Student: A tyrosine on one of the target's strands catches my eye. The target is the Fe2OG dioxygenase domain of gloF, a 2-oxoglutarate-dependent dioxygenase from Glarea lozoyensis.

Its sequence is: DTSELRMNHYPAIACENLKFGMRIGEHSDFGTLTLLLQDSTGGLQVEDQKKLGTFIPVESDSRYEVIVNVGDCLQRWTNRRLRSANHRVHLPEGKNFKSDEVLADRYSVAYFGKP

The 94-residue starting minibinder is: SRRRRRRFRRLHRKMERLEDLVMRILMVIMDRGIYDDDVDLSVYKLKMPPDDDDNDIRIIFLDDDDDDDDVIIVRILDDDDDDDDGIRILIIPR

Modelled complex:
Amino acid sequence: DTSELRMNHYPAIACENLKFGMRIGEHSDFGTLTLLLQDSTGGLQVEDQKKLGTFIPVESDSRYEVIVNVGDCLQRWTNRRLRSANHRVHLPEGKNFKSDEVLADRYSVAYFGKP
Amino acid sequence: SRRRRRRFRRLHRKMERLEDLVMRILMVIMDRGIYDDDVDLSVYKLKMPPDDDDNDIRIIFLDDDDDDDDVIIVRILDDDDDDDDGIRILIIPR
Repeated sequence: DTSELRMNHYPAIACENLKFGMRIGEHSDFGTLTLLLQDSTGGLQVEDQKKLGTFIPVESDSRYEVIVNVGDCLQRWTNRRLRSANHRVHLPEGKNFKSDEVLADRYSVAYFGKP
Repeated sequence: SRRRRRRFRRLHRKMERLEDLVMRILMVIMDRGIYDDDVDLSVYKLKMPPDDDDNDIRIIFLDDDDDDDDVIIVRILDDDDDDDDGIRILIIPR
């Protein structure tokens, strides 16, 4: 069994305690595919492959929507026809947060496919 | 608890089957050239059918150049032959 299922909990945190506004720093996934179920807290962003350096918010309804990320291994296997995008969890865009405002707990379930 | 671990294992297996399905969908998309050179399939959403009578999975692309929700409908077709190898996929373009 080469795949991994991970249940994640990111505790509530005051906005002033986030480094660079991020709950999860920028990264790409190693394996083939990541299947993500996330809660409604928001903040997931993915790097636009047509405008590197620009991040796009990803919103989803966890009951019926699964987010699919391509990983580094699949990018390599397909000679970059499928691209592995950097992603992060940032303060949700479009909201003004006071520094002492507390972001709620964030929960997710991630499945990591491996070669 | 034991009940929690059984549910976790069940979820893990369901996600393995979903990954296999997603890989098959991606291979069909790439083989058919439905989205050629500039299609960004790096991240997208799968909308699962809300009830048991619906076999259609909707693929929603995250394309910020257009404001449209690009949607591909994937219909999962039962195969008369057997168990896991018999899943067929029909892609319905819009």

Tutor: That is target Y111. The binder's first helix lies across it and target L5, L33 and L35, while the binder's first strand pairs with the target strand carrying V66 and V68. All structures and outcomes here are model predictions and may not reflect real binding. Each trial mutates the current lead, initially the starting design, and only an improvement is carried forward.

Student: Can you tell me whether D63R improves or worsens binding?

Tutor: Neither; it is predicted to be neutral. This binder loop residue trades a glancing contact with target K50 for packing against I56.

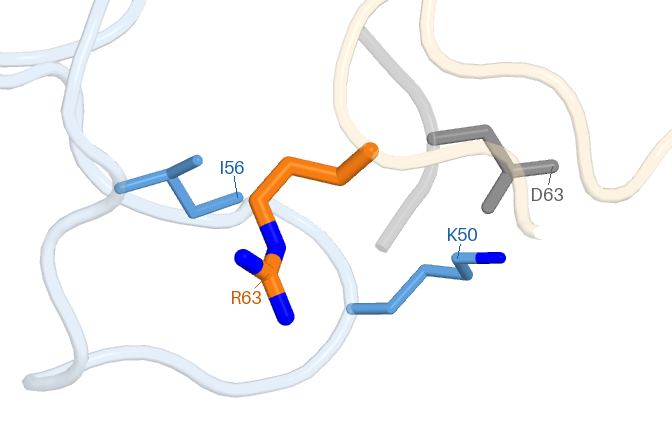
D63R near target K50 and I56, with the old side chain gray, the new one orange and target residues blue. Here and below, any dashes link polar atoms that lie close in one sampled model; only those that persist from model to model count as bonds in the text.

Student: Does Y44W leave affinity intact?

Tutor: Yes, predicted affinity holds. Either ring on the binder's strand rests on target V68, and the hydrogen bonding to V68 uses the backbone, so it survives the swap.

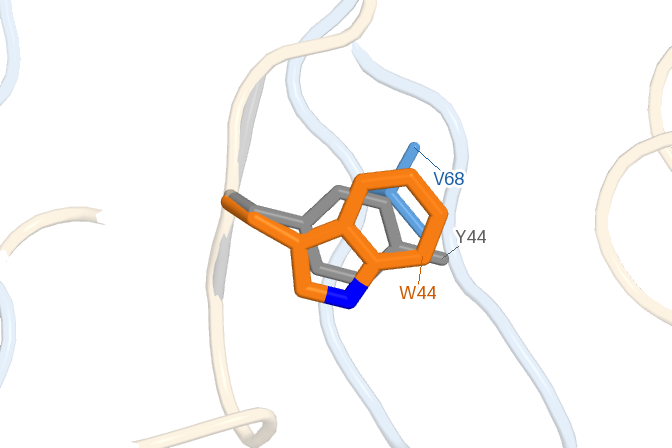
Y44W beside target V68.

Student: Do V22A, D40Y, L62Q and D64S together make it bind better?

Tutor: No, it is predicted to bind worse. In the helix, alanine still touches target V68 but no longer reaches L33. In the loops, Y40 adds contacts with target K50 and R83, Q62 stays on V58, and S64 lets go of I56. Lost hydrophobic packing may be the cost, but no mutation is isolated.

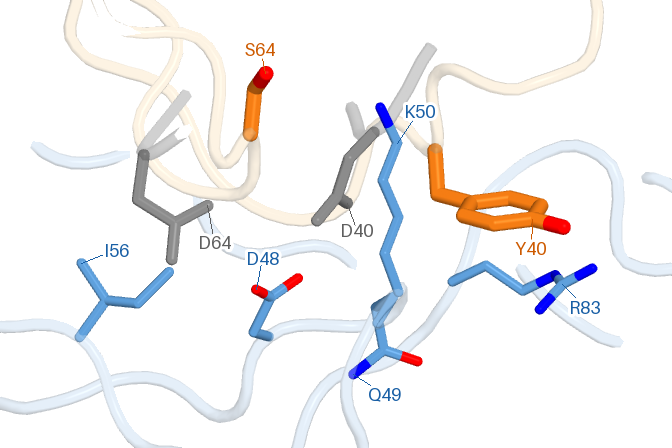
D40Y and D64S with target D48, Q49, K50, I56 and R83.

Student: Does Y44M improve or worsen binding?

Tutor: It improves predicted binding and becomes the current lead. Methionine keeps tyrosine's backbone pairing and packing with target V68, while binder E19 gains contact with target L35. A flexible side chain may settle more easily here, but the contacts don't really explain the gain.

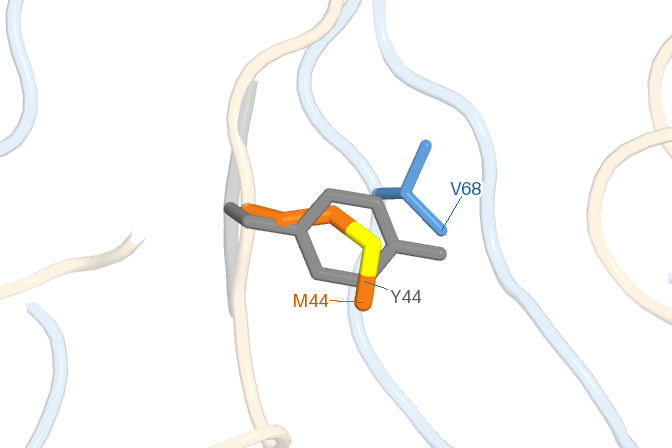
Y44M beside target V68.

Student: Is affinity intact after E16A, L41M, K47M and L62F?

Tutor: Yes, in the model. A16 gives up a hydrogen bond to target S3 but stays on Y111. M41 and M47 keep their predecessors' contacts with target L82 and E65, and F62 touches V58 instead of I56. The S3 bond seems dispensable.

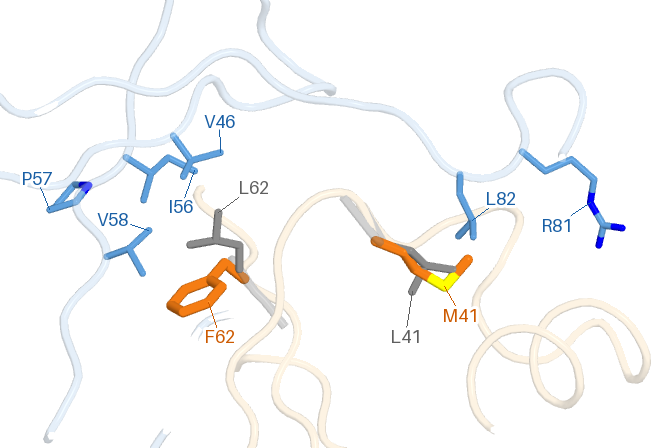
L62F and L41M with target V46, I56, P57, V58, R81 and L82.

Student: Do E19R, M23R, D40T and K45R make it bind better?

Tutor: No, predicted binding stays about the same. R19 forms a salt bridge with target D1, and R45 adds one with D61. However, R19 loses T32 and L35, and R23 only grazes the hydrophobic patch where methionine met L33 and L74. T40 removes a negative charge near target D48. Gains and losses may cancel.

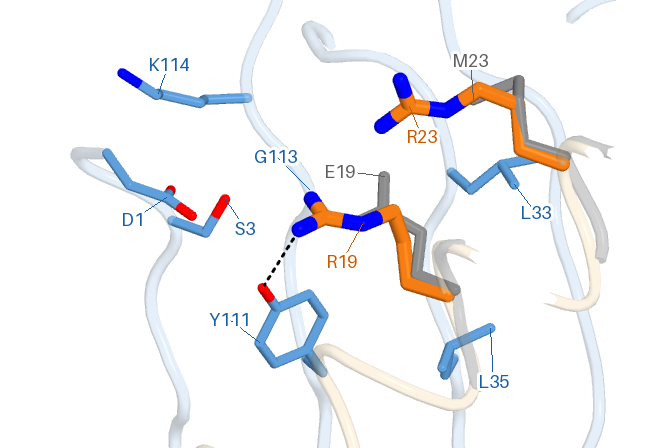
E19R and M23R with target D1, S3, L33, L35, Y111, G113 and K114.

Student: Can you tell me whether V22H helps or hurts?

Tutor: It greatly worsens predicted binding. Valine sits against target L33, and with histidine the model cannot place the binder reliably. A bulkier, polar ring probably doesn't fit this hydrophobic spot.

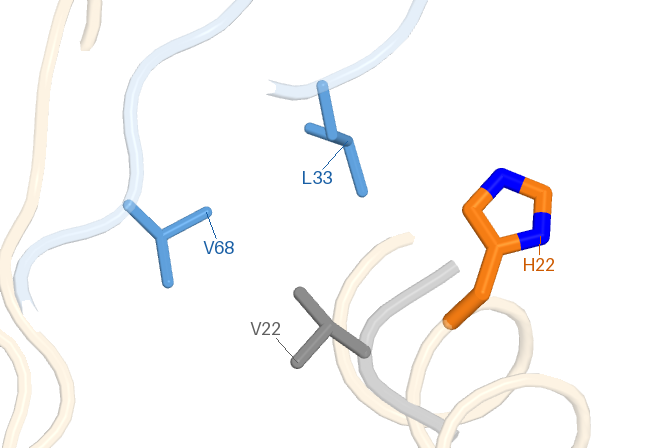
V22H laid onto the earlier design's pose, with target L33 and V68.

Student: Do E19R, D38E, D40E and M44F leave affinity intact?

Tutor: Yes, computed affinity is much the same. R19 again pairs with target D1 but leaves L33 and L35. E38 loses a backbone hydrogen bond to target K50, while E40 forms a salt bridge with K50 yet remains near negative D48. F44 keeps the V68 contacts, so a ring there seems tolerable in this combination.

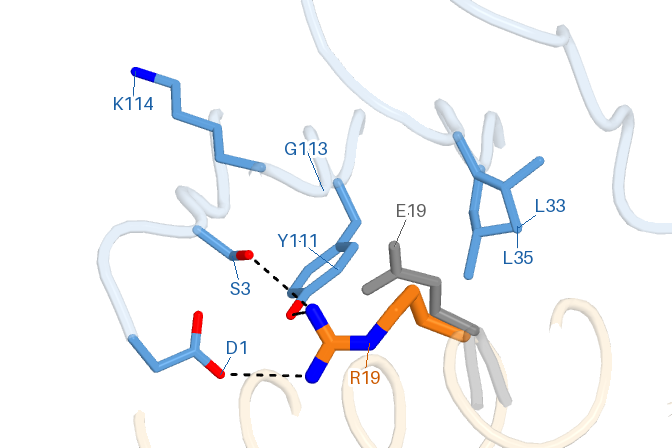
E19R with target D1, S3, L33, L35, Y111, G113 and K114.

Student: Does it bind better with H12R, E16W, K45F and K47N?

Tutor: No, predicted binding is worse. R12 no longer packs on target Y111, and W16 loses the hydrogen bond to S3. F45 touches target V58, S60 and I67 but gives up lysine's salt bridge to E65 and hydrogen bond to the E59 backbone. N47 hydrogen-bonds to E65. Uncharged residues may suit this acidic patch less well, though the helix changes could also be responsible.

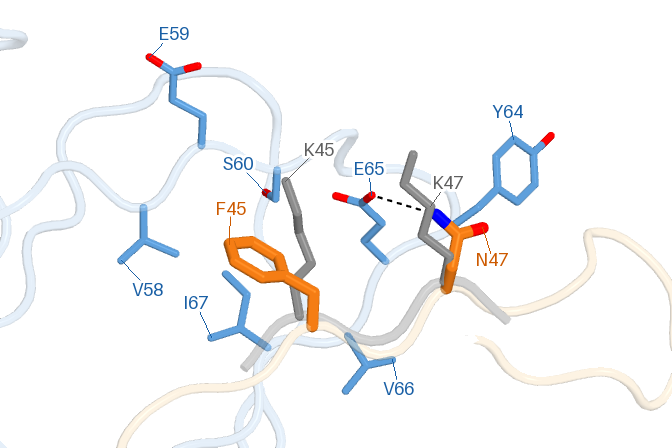
K45F and K47N with target V58, E59, S60 and Y64 through I67.

Student: Does L11M improve or worsen binding?

Tutor: Neither, by the prediction. Both hydrophobic side chains reach from the helix to target L5.

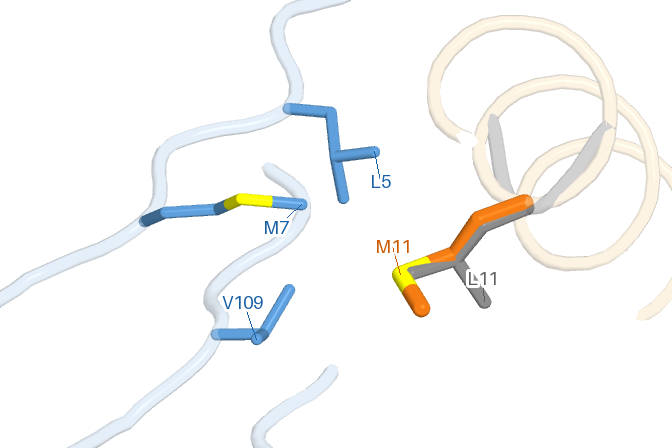
L11M with target L5, M7 and V109.

Student: Does affinity survive E16R, M23I, L41A and K47R?

Tutor: Yes, it is predicted to stay intact. R16 and R47 form salt bridges with target D1 and E65. Meanwhile I23 keeps target L33 but loses L74, and A41 only brushes L82, where leucine packed. The new charge pairs may offset the thinner packing.

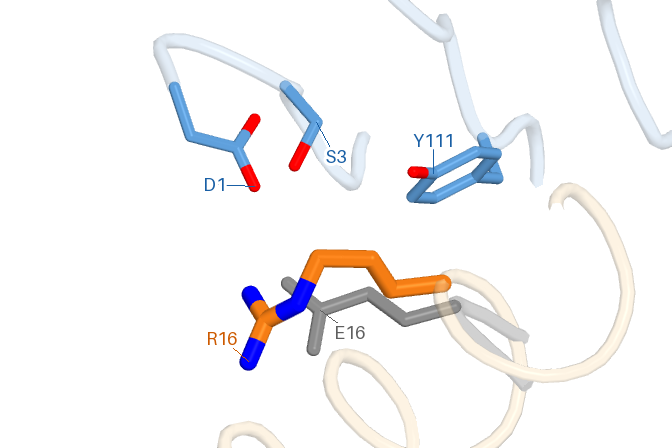
E16R with target D1, S3 and Y111.

Student: Does F8T make it bind better?

Tutor: No, modelled binding is about the same. Threonine, early in the helix, keeps target M7 and loses L5, suggesting that a large ring isn't needed here.

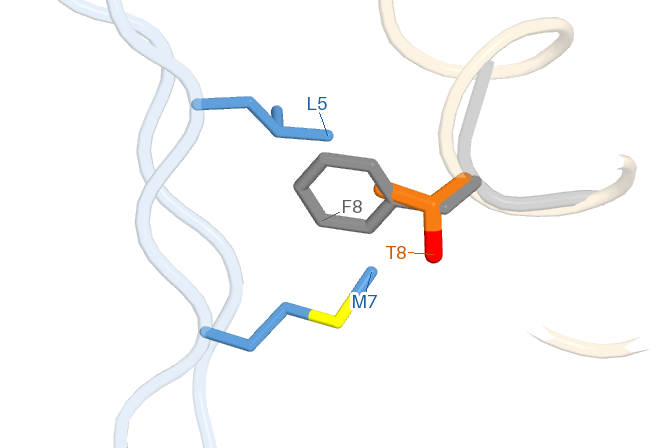
F8T with target L5 and M7.

Student: Which way do H12S, M15D, D38E and L46F move binding?

Tutor: They worsen it in the prediction. S12 loses histidine's contacts with target S3, L5 and Y111. D15 keeps Y111 but loses L35 and L37, putting a charge where methionine covered leucines. E38 and F46 retain the earlier contacts with target K50, V66 and V68. The helix mutations are therefore the likelier cause, though neither is tested alone.

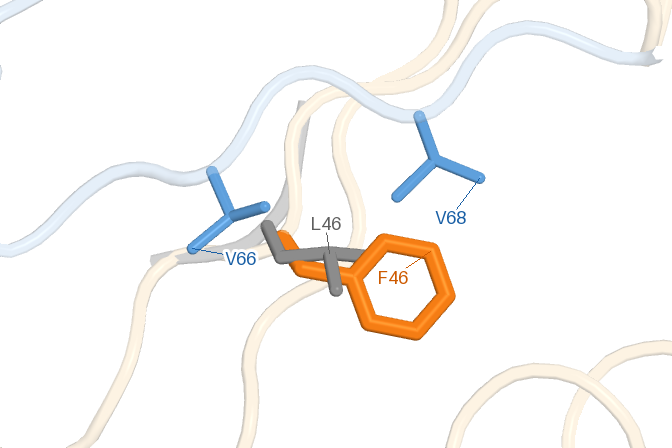
L46F with target V66 and V68.

Student: Does D40F leave affinity intact?

Tutor: Yes, predicted affinity is intact. Phenylalanine removes the like charge near target D48 and packs against Q49, K50 and R83, but loses a hydrogen bond to the Q49 backbone. Extra contact on this polar loop seems to buy little.

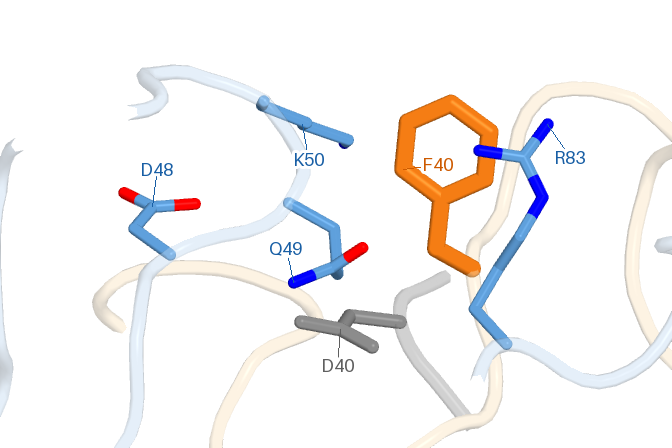
D40F with target D48, Q49, K50 and R83.

Student: Do F8H, E16R, E19H and K45R make it bind better?

Tutor: Yes, predicted binding goes up, and this becomes the current lead. H8 keeps target L5 but not M7. R16 stays on Y111 and loses the S3 bond, with no salt bridge to D1 this time. H19 loses glutamate's hydrogen bond to Y111 but keeps the one to T32 and the packing on L33, L35 and Y111. R45 retains the E65 salt bridge and adds V58. An uncharged ring may suit those leucines better than glutamate, but credit belongs to the set.

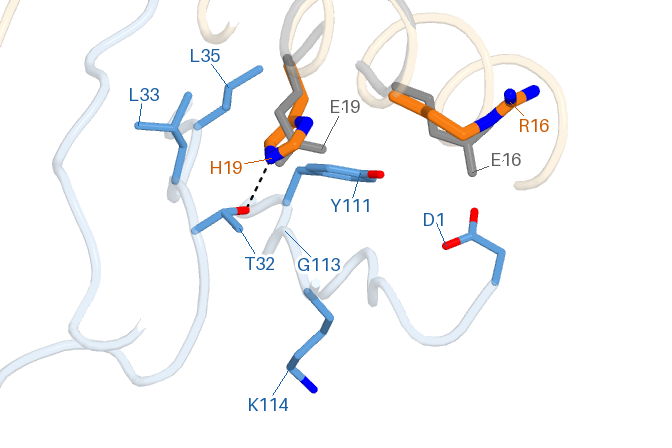
E19H and E16R with target D1, T32, L33, L35, Y111, G113 and K114.

Student: Does P50E improve or worsen binding?

Tutor: Neither; the prediction looks neutral. In the current lead this loop proline has no lasting target contact. Glutamate reaches target Y64, while binder R45 loses its bond to the E59 backbone and touches I67.

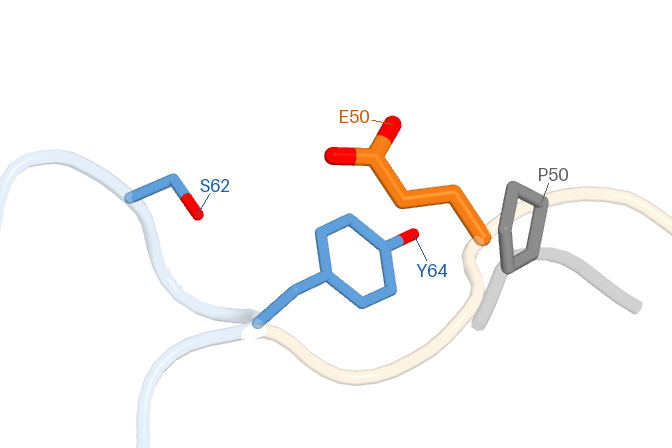
P50E with target S62 and Y64.

Student: Do L41E, L62F, D63E and D66N leave affinity intact?

Tutor: No, predicted affinity drops sharply. E41 loses leucine's packing on target L82, as does binder L26, and E63 loses the salt bridge to K50. F62 settles on target V58, while position 66 has no steady contact before or after. Since methionine and alanine at 41 are tolerated in other combinations, a charge beside L82 is a plausible cause, though unproven.

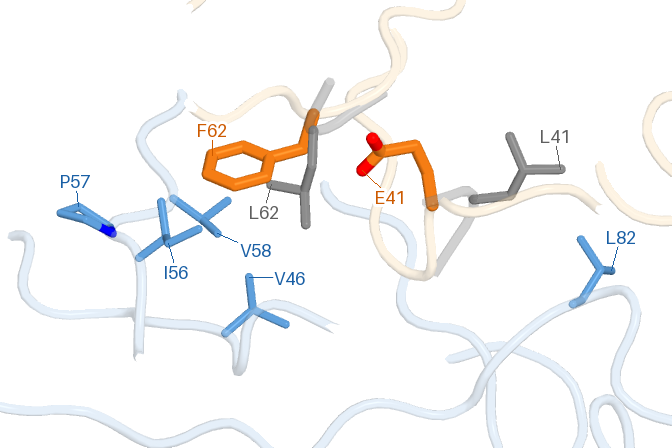
L62F and L41E with target V46, I56, P57, V58 and L82.

Student: Does V22H make the current lead bind better?

Tutor: No, it is predicted to bind far worse. Where valine packs on target L33, histidine again leaves the binder without a trustworthy placement. Seeing this in both backgrounds supports a tight, hydrophobic site.

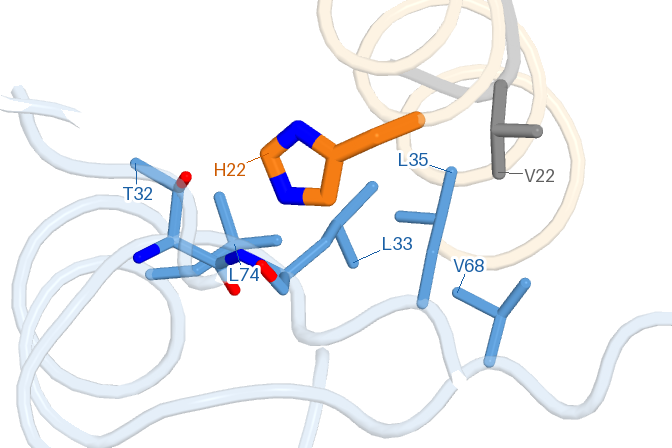
V22H laid onto the earlier design's pose, with target T32, L33, L35, V68 and L74.

Student: Which design comes out best overall?

Tutor: The one carrying Y44M plus F8H, E16R, E19H and K45R. It is predicted to bind better than the start, with a confidently modelled interface.

Its sequence is: SRRRRRRHRRLHRKMRRLHDLVMRILMVIMDRGIYDDDVDLSVMRLKMPPDDDDNDIRIIFLDDDDDDDDVIIVRILDDDDDDDDGIRILIIPR

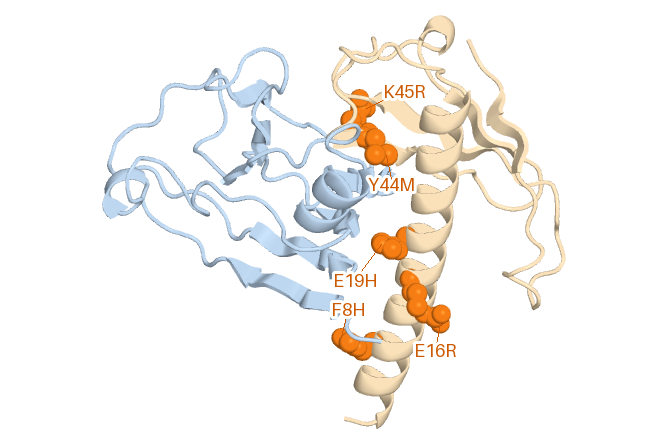
The final complex, with the target pale blue, the binder pale orange and side chains that differ from the start as orange spheres.

Student: So what does this target want from a binder?

Tutor: The predictions favor a helix with a largely hydrophobic face. Binder L11, M15, L18, V22, M23, L26 and M30 cover a surface running from target L5 past L35 and L33 to L82. H12 and H19 add rings that both pack against Y111 and hydrogen-bond nearby. The clearest preference is at 22, for a compact hydrophobic residue such as valine.

They also favor a strand whose backbone pairs with target V66 and V68, with methionine at binder 44, a hydrophobic residue at 46 and probably a positive charge at 45 facing target E65. Binder positions 8, 16 and 40 look tolerant, and extra salt bridges bring no evident gain.

Above all, they argue against histidine at 22. Less certainly, because these mutations come in groups, they argue against shrinking 12 or 22, removing the charge at 45, or putting an acid at 15 or 41 beside the target's leucines.